User: The site I'm looking at on Herpetosiphon ClpS, the ATP-dependent Clp protease adapter protein, features an exposed methionine on a helix, near a tryptophan. My binder is an antibody Fv.

Target: MNTRRDVATAEPQTTTDVELDFITLSDEELEKPYRVILQNDDITPMEVVVWVLEKVFEQSFEQAKRIMIEAHVKGHALVTILPFKEASARVYSAQSRARDMGFPLVLFLEPDF

Starting design: VH: QVQLQESGPGLVKPSETLSLTCTVSGFSLSTYGLHWVRQAPGKGLEWLGVIYHNGFEQYNTPFTSRLTISVDTSKNQFSLKLSSVTAADTAVYYCARQNETAIDHWGQGTLVTVSS VL: EIVLTQSPDFQSVTPKEKVTITCRASQSVNKFLHWYQQKPDQSPKLLIKHASELVSGIPSRFSGSGSGTDFTLTINSLEAEDAATYYCQQTKRFPFTFGQGTKLEIK

How do they meet?

Advisor: Every structure and binding verdict here comes from computation, with no experiment behind it. Numbering runs sequentially along each chain, not by an antibody scheme.

That methionine is target Met101, and heavy Tyr52, Asn54 and Phe56 of CDR-H2 gather around it. The light chain lies along target Asp42 to Glu47. Each step mutates the best design so far, and only improvements carry forward.

User: Is heavy Glu100 to Gln something I'd regret ordering, binding-wise?

Advisor: This CDR-H3 glutamate only grazes target Met101. You likely wouldn't regret it, as predicted binding is about unchanged. Gln brushes target Met101 and Gly102, apparently too lightly for the charge here to matter. Glu stays.

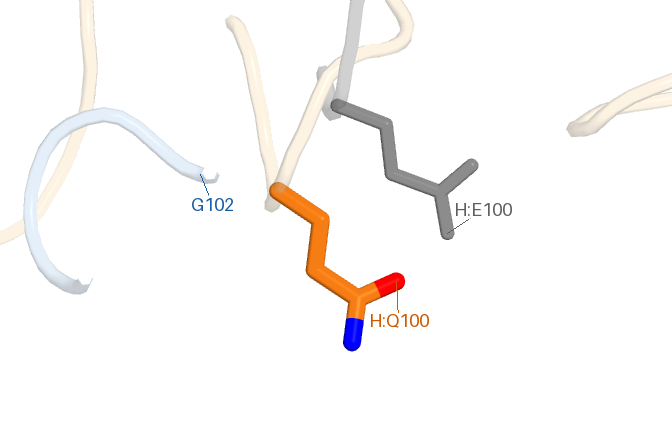
Heavy Glu100 to Gln near target Gly102, with the old side chain gray, the new one orange and the target blue. Dashes in these pictures mark polar contacts in a single prediction; the discussion ignores those that don't recur across predictions.

User: What is the net effect of heavy Gln98 to Asp?

Advisor: Gln98, also in CDR-H3, just reaches target Met101. The prediction is a net loss in binding. The variant has no reliable placement, so I can only infer that a shorter, charged side chain is unwelcome beside a greasy methionine.

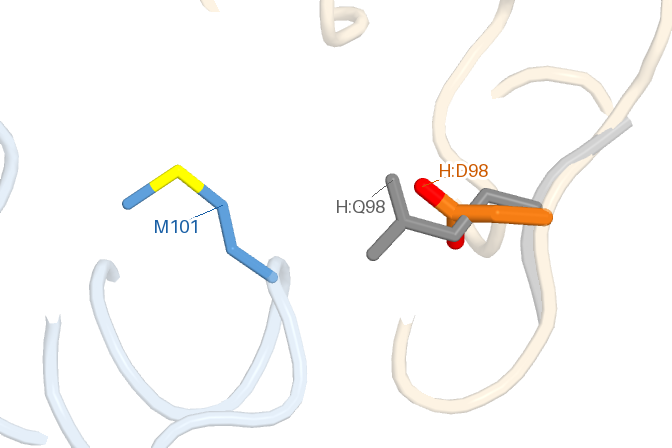
Heavy Gln98 to Asp, laid onto the earlier pose beside target Met101.

User: I need a binder at least as good as the best design so far. Does heavy Phe56 to Val clear that bar?

Advisor: Phe56 rests against target Glu47, Val48, Trp51 and Met101. The variant is predicted to fall short. Its pose is uncertain, but valine is probably too small to span this largely hydrophobic helical surface.

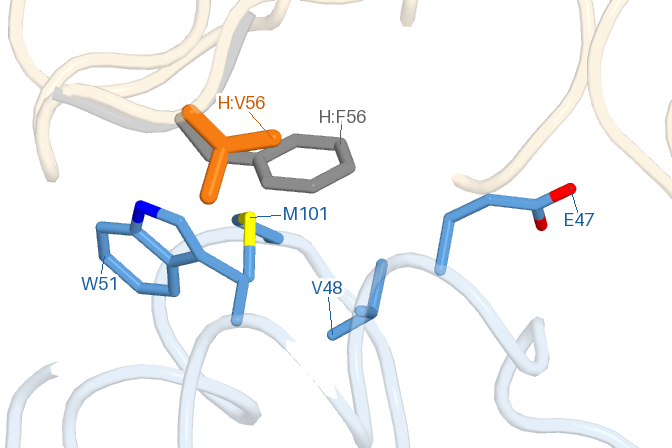
Heavy Phe56 to Val, overlaid on the earlier pose with target Glu47, Val48, Trp51 and Met101.

User: Would I regret ordering heavy Ser30 to Arg?

Advisor: Ser30 sits in CDR-H1 with no lasting hold on the target. No regret is expected: the mutation improves predicted binding and joins the best design so far. Arg makes no steady contact either, so the contacts don't explain the gain.

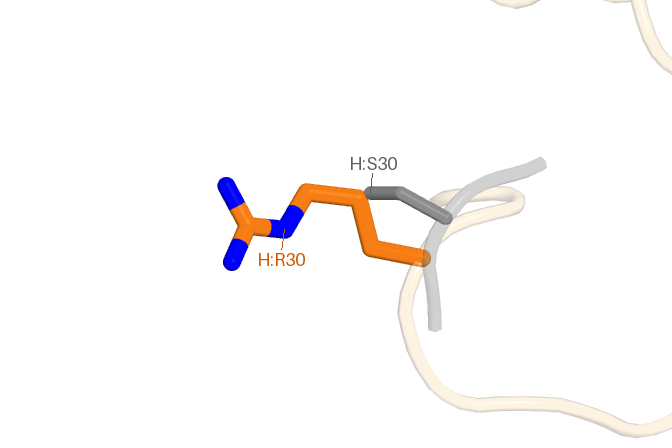
Heavy Ser30 to Arg, with no target residue close enough to draw.

User: On balance, what does heavy Asn54 to Val do?

Advisor: Asn54 lies against target Trp51 and Met101 and hydrogen-bonds to the backbone of target Arg97. There is no net effect on modelled binding, so Asn stays. Val gives up that bond but touches target Trp51, Arg97, Asp100 and Met101, and the wider packing may compensate.

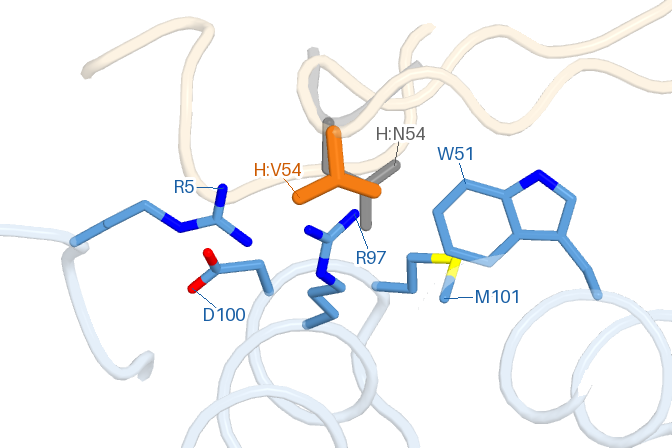
Heavy Asn54 to Val among target Trp51, Arg97, Asp100 and Met101.

User: Does heavy Phe56 to Trp at least match the best design so far?

Advisor: The phenyl ring sits among target Glu47, Val48, Trp51 and Met101. With Trp, predicted binding falls far short. No dependable pose emerges; perhaps the larger double ring cannot fit the same space.

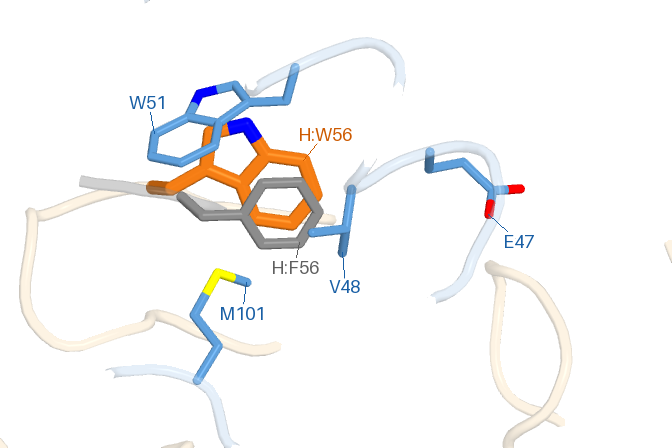
Heavy Phe56 to Trp, placed on the earlier pose with target Glu47, Val48, Trp51 and Met101.

User: Would I be sorry to order heavy Tyr52 to Val?

Advisor: Tyr52 leans on target Met101. You probably would, since computed binding gets much worse. The variant cannot be placed with confidence. Aromatic rings pair well with methionine's polarizable sulfur, and a short valine likely cannot supply that cover.

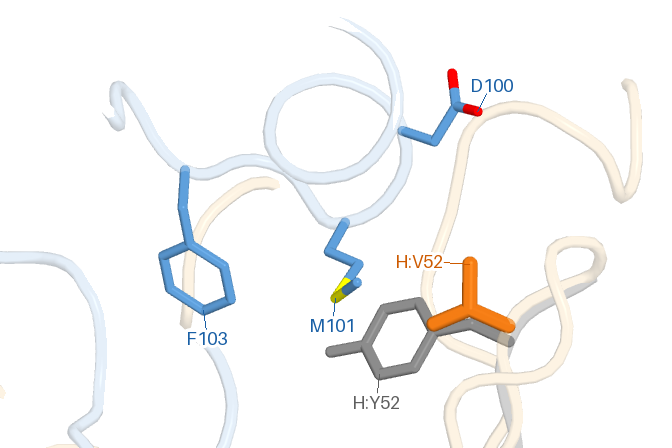
Heavy Tyr52 to Val near target Asp100, Met101 and Phe103.

User: What is the net result of heavy Gln58 to Phe?

Advisor: In the best design so far, this CDR-H2 glutamine only skims target Glu47. The result is a predicted net gain, and Phe is carried forward alongside heavy Arg30. The ring packs against target Glu47, plausibly along its nonpolar stem, while heavy Phe56 loses that contact. The backbones of heavy Asn54 and light Phe94 gain hydrogen bonds to target Arg97 and Glu47 respectively, which may also help.

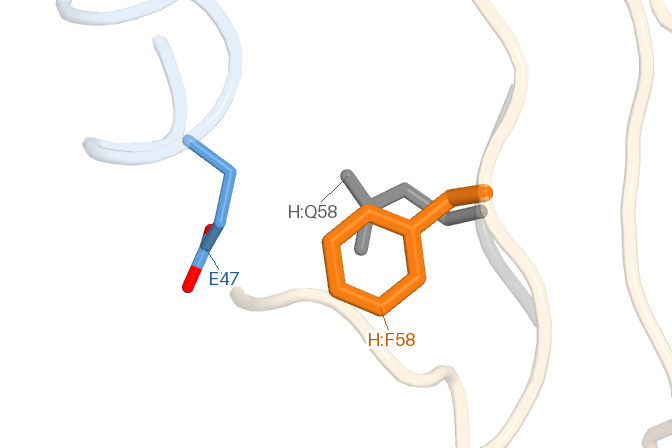
Heavy Gln58 to Phe beside target Glu47.

User: Does heavy Phe56 to Tyr meet that new standard?

Advisor: Phe56 now touches target Val48, Trp51 and Met101. Tyr misses the standard by a wide margin in the predictions, with no trustworthy pose. It adds only a hydroxyl, which suggests the spot has little room or no partner for a buried polar group.

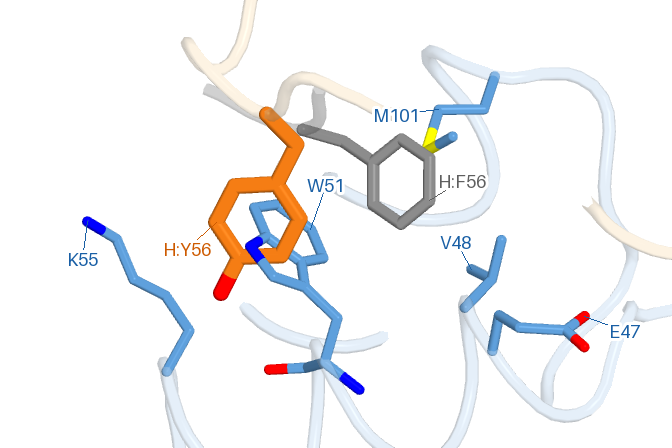
Heavy Phe56 to Tyr, laid onto the earlier pose with target Glu47, Val48, Trp51, Lys55 and Met101.

User: Is light Lys92 to Tyr an order I'd regret?

Advisor: Lys92, in CDR-L3, hydrogen-bonds to the backbone of target Asp42. Regret is likely, as predicted binding gets far worse. Tyr keeps that bond, but the binder shifts, and target Glu47 loses both its salt bridge with light Arg93 and its hydrogen bond with the light Phe94 backbone. Accommodating the ring seems to pull the neighbours out of place.

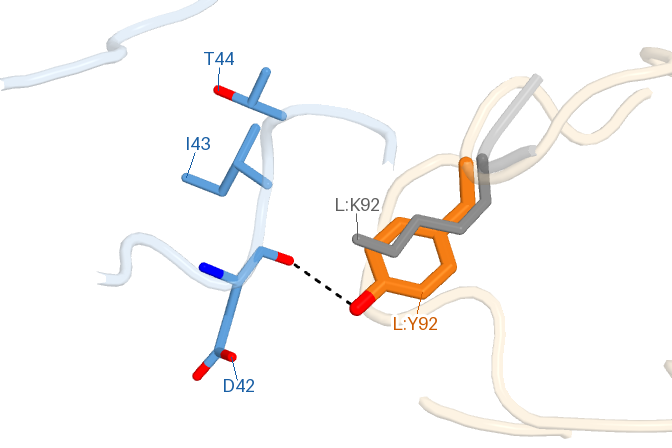
Light Lys92 to Tyr beside target Asp42, Ile43 and Thr44.

User: How does binding net out with heavy Phe56 to Asp?

Advisor: The ring being replaced covers target Val48, Trp51 and Met101. The computed effect is a large net loss. Without a settled pose the reason is inferred: Asp removes the packing and sets a water-loving charge against nonpolar side chains.

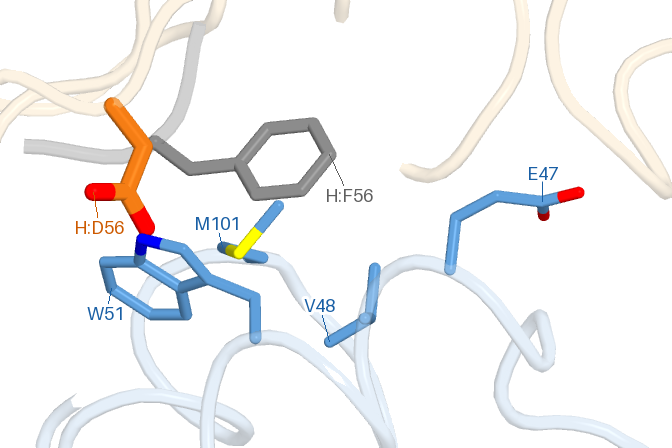
Heavy Phe56 to Asp, overlaid on the earlier pose with target Glu47, Val48, Trp51 and Met101.

User: Does heavy Phe56 to Ile clear the bar?

Advisor: Phe56 has the same three target partners, Val48, Trp51 and Met101. Ile is predicted to land far below the bar, and its placement is unresolved. Being hydrophobic is apparently not enough, as a branched chain cannot mimic a flat ring.

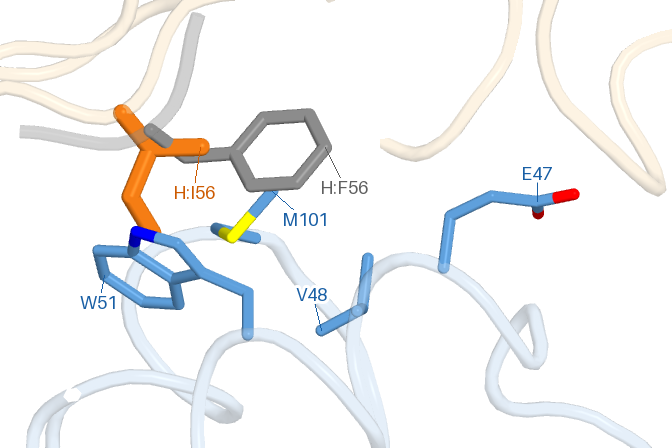
Heavy Phe56 to Ile, placed on the earlier pose with target Glu47, Val48, Trp51 and Met101.

User: Would I regret heavy Ala102 to Ser?

Advisor: Ala102, in CDR-H3, makes no consistent target contact. There is little to regret, with expected binding about the same. Ser also stays clear of the target, which probably explains the indifference. Ala remains.

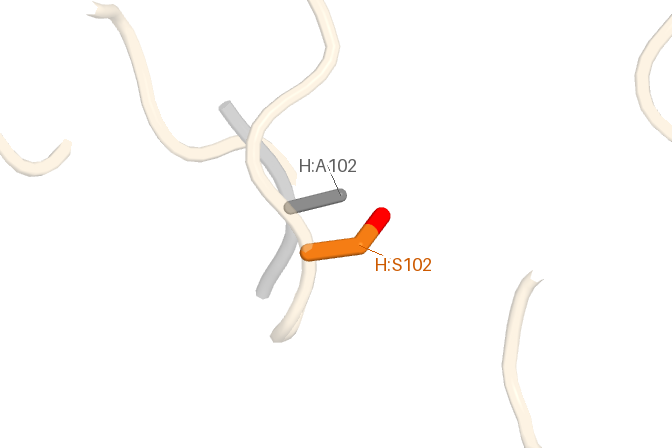
Heavy Ala102 to Ser, with no target residue near enough to show.

User: What is the overall effect of light Arg93 to Tyr?

Advisor: This CDR-L3 arginine lies along target Met46 and Glu47 and forms a salt bridge with the latter. Modelled binding takes a large net loss. Tyr finds no stable contact, and the light Phe94 backbone loses its bond to target Glu47, although heavy Phe56 regains contact there. A bulky neutral ring probably suits this acidic spot less than a flexible, positive chain.

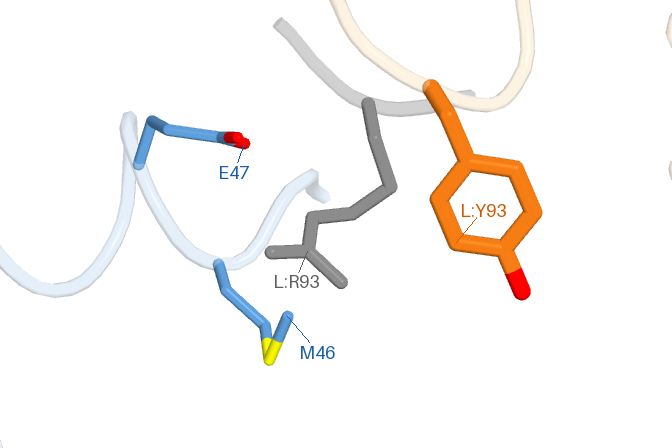
Light Arg93 to Tyr near target Met46 and Glu47.

User: Is light Phe32 to Val at least as good as the best design so far?

Advisor: Phe32, in CDR-L1, presses on target Ile43. The variant far surpasses that bar in predicted binding, so Val is carried forward with heavy Arg30 and Phe58.

Val still touches target Ile43. Heavy Gln98 gains a hydrogen bond to the target Met101 backbone, heavy Thr101 meets target Phe103, and heavy Phe56 takes over from heavy Phe58 against target Glu47. Two hydrogen bonds go, from the heavy Asn54 backbone to target Arg97 and from light Lys92 to the target Asp42 backbone. The smaller side chain may let CDR-H3 settle closer.

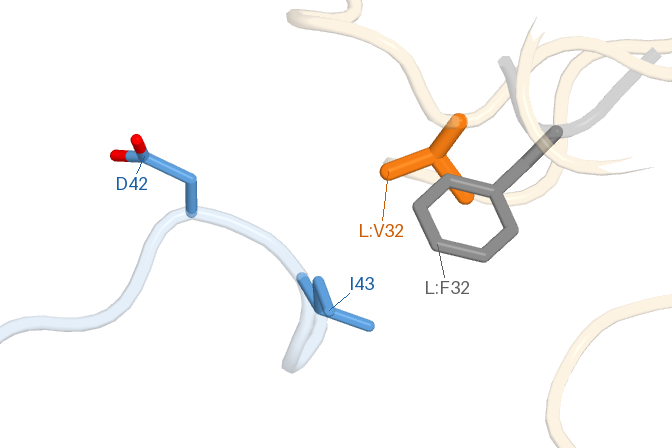
Light Phe32 to Val beside target Asp42 and Ile43.

User: Would ordering light Arg93 to Lys be cause for regret?

Advisor: Arg93 still contacts target Met46 and pairs with the charge of target Glu47. Regret is unlikely, because predicted binding is essentially unchanged. Lys only brushes that glutamate, so the salt bridge itself looks dispensable, and a flexible positive side chain nearby may suffice. Arg stays.

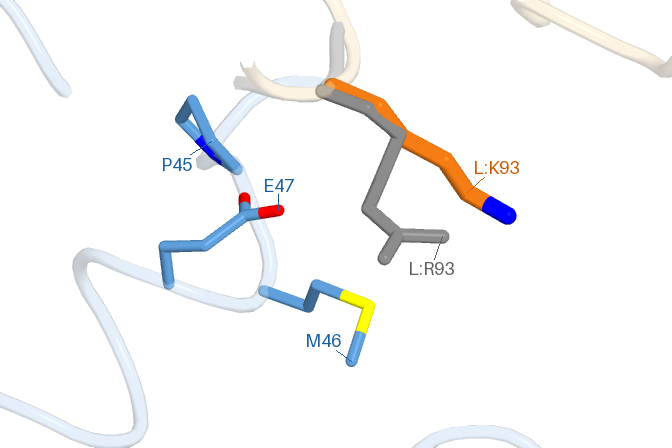
Light Arg93 to Lys near target Pro45, Met46 and Glu47.

User: With light Val32 in place, what is the net effect of heavy Phe56 to Ile?

Advisor: Here Phe56 spans target Glu47, Val48, Trp51 and Met101. The prediction is again a large net loss. Ile reaches only the latter two, and the binder moves. Heavy Asn54 loses target Trp51 and its bond to the target Arg97 backbone, while light Asn30 loses its bond to the target Asp42 backbone. Heavy Tyr52, Phe58 and Thr101 pick up target Phe103, Glu47 and Ile43 respectively, apparently too little to compensate.

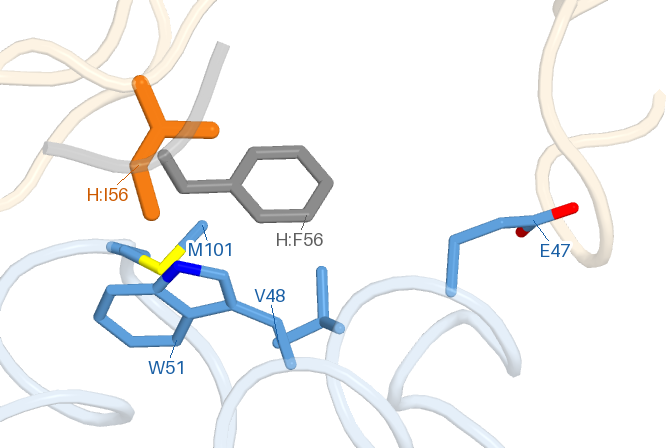
Heavy Phe56 to Ile among target Glu47, Val48, Trp51 and Met101.

User: Does light Val32 to Met hold up against the best design so far?

Advisor: Val32 nestles against target Ile43. Met falls short in computed binding, so Val stays. Met keeps that contact, and light Asn30 gains a hydrogen bond to target Asp42. However, heavy Gln98 and Thr101 let go of target Met101 and Phe103, and light Lys92 stops packing against target Asp42. This fits the idea that a longer side chain props CDR-H3 away.

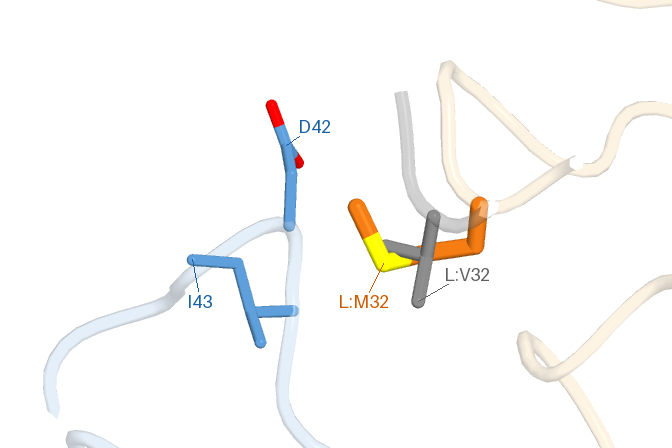
Light Val32 to Met beside target Asp42 and Ile43.

User: Which design comes out best overall?

Advisor: The one combining heavy Ser30 to Arg, heavy Gln58 to Phe and light Phe32 to Val. It is predicted to bind far better than the start, with a confidently modelled interface.

Its sequence: VH: QVQLQESGPGLVKPSETLSLTCTVSGFSLRTYGLHWVRQAPGKGLEWLGVIYHNGFEFYNTPFTSRLTISVDTSKNQFSLKLSSVTAADTAVYYCARQNETAIDHWGQGTLVTVSS VL: EIVLTQSPDFQSVTPKEKVTITCRASQSVNKVLHWYQQKPDQSPKLLIKHASELVSGIPSRFSGSGSGTDFTLTINSLEAEDAATYYCQQTKRFPFTFGQGTKLEIK

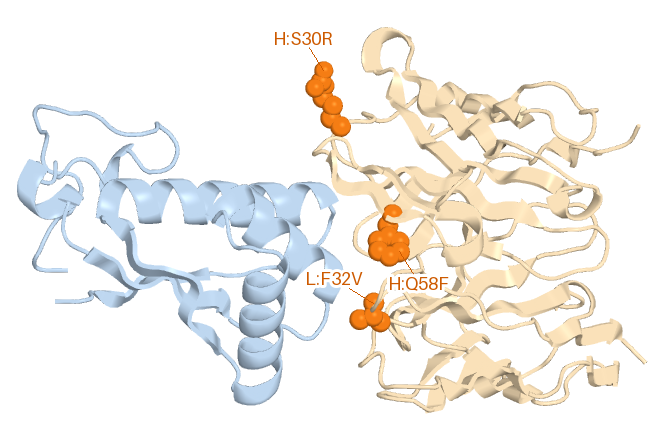
The whole final complex, with the target pale blue, the binder pale orange and the side chains that differ from the start as orange spheres.

User: So what does this target want from a binder?

Advisor: The predictions favor aromatic cover for its hydrophobic patch: heavy Tyr52 on target Met101, and heavy Phe56 across target Glu47, Val48, Trp51 and Met101. Beside them, heavy position 54 accepts Asn or Val. Heavy Gln98 bonds to the target Met101 backbone, and heavy Thr101 rests on target Phe103.

On the light chain, they favor a compact Val32 against target Ile43, with Asn30 and Lys92 bonding to the target backbone at Asp42 and Thr44. Near target Glu47, light position 93 does well with Arg or Lys, and light Phe94 adds packing and a backbone hydrogen bond. Heavy Arg30 and Phe58 are favored too, though neither has a steady target contact in the final complex.

The predictions argue against replacing heavy Phe56, even with another aromatic, against Val at heavy 52 or Asp at heavy 98, against Tyr at light 92 or 93, and against long or bulky side chains at light 32.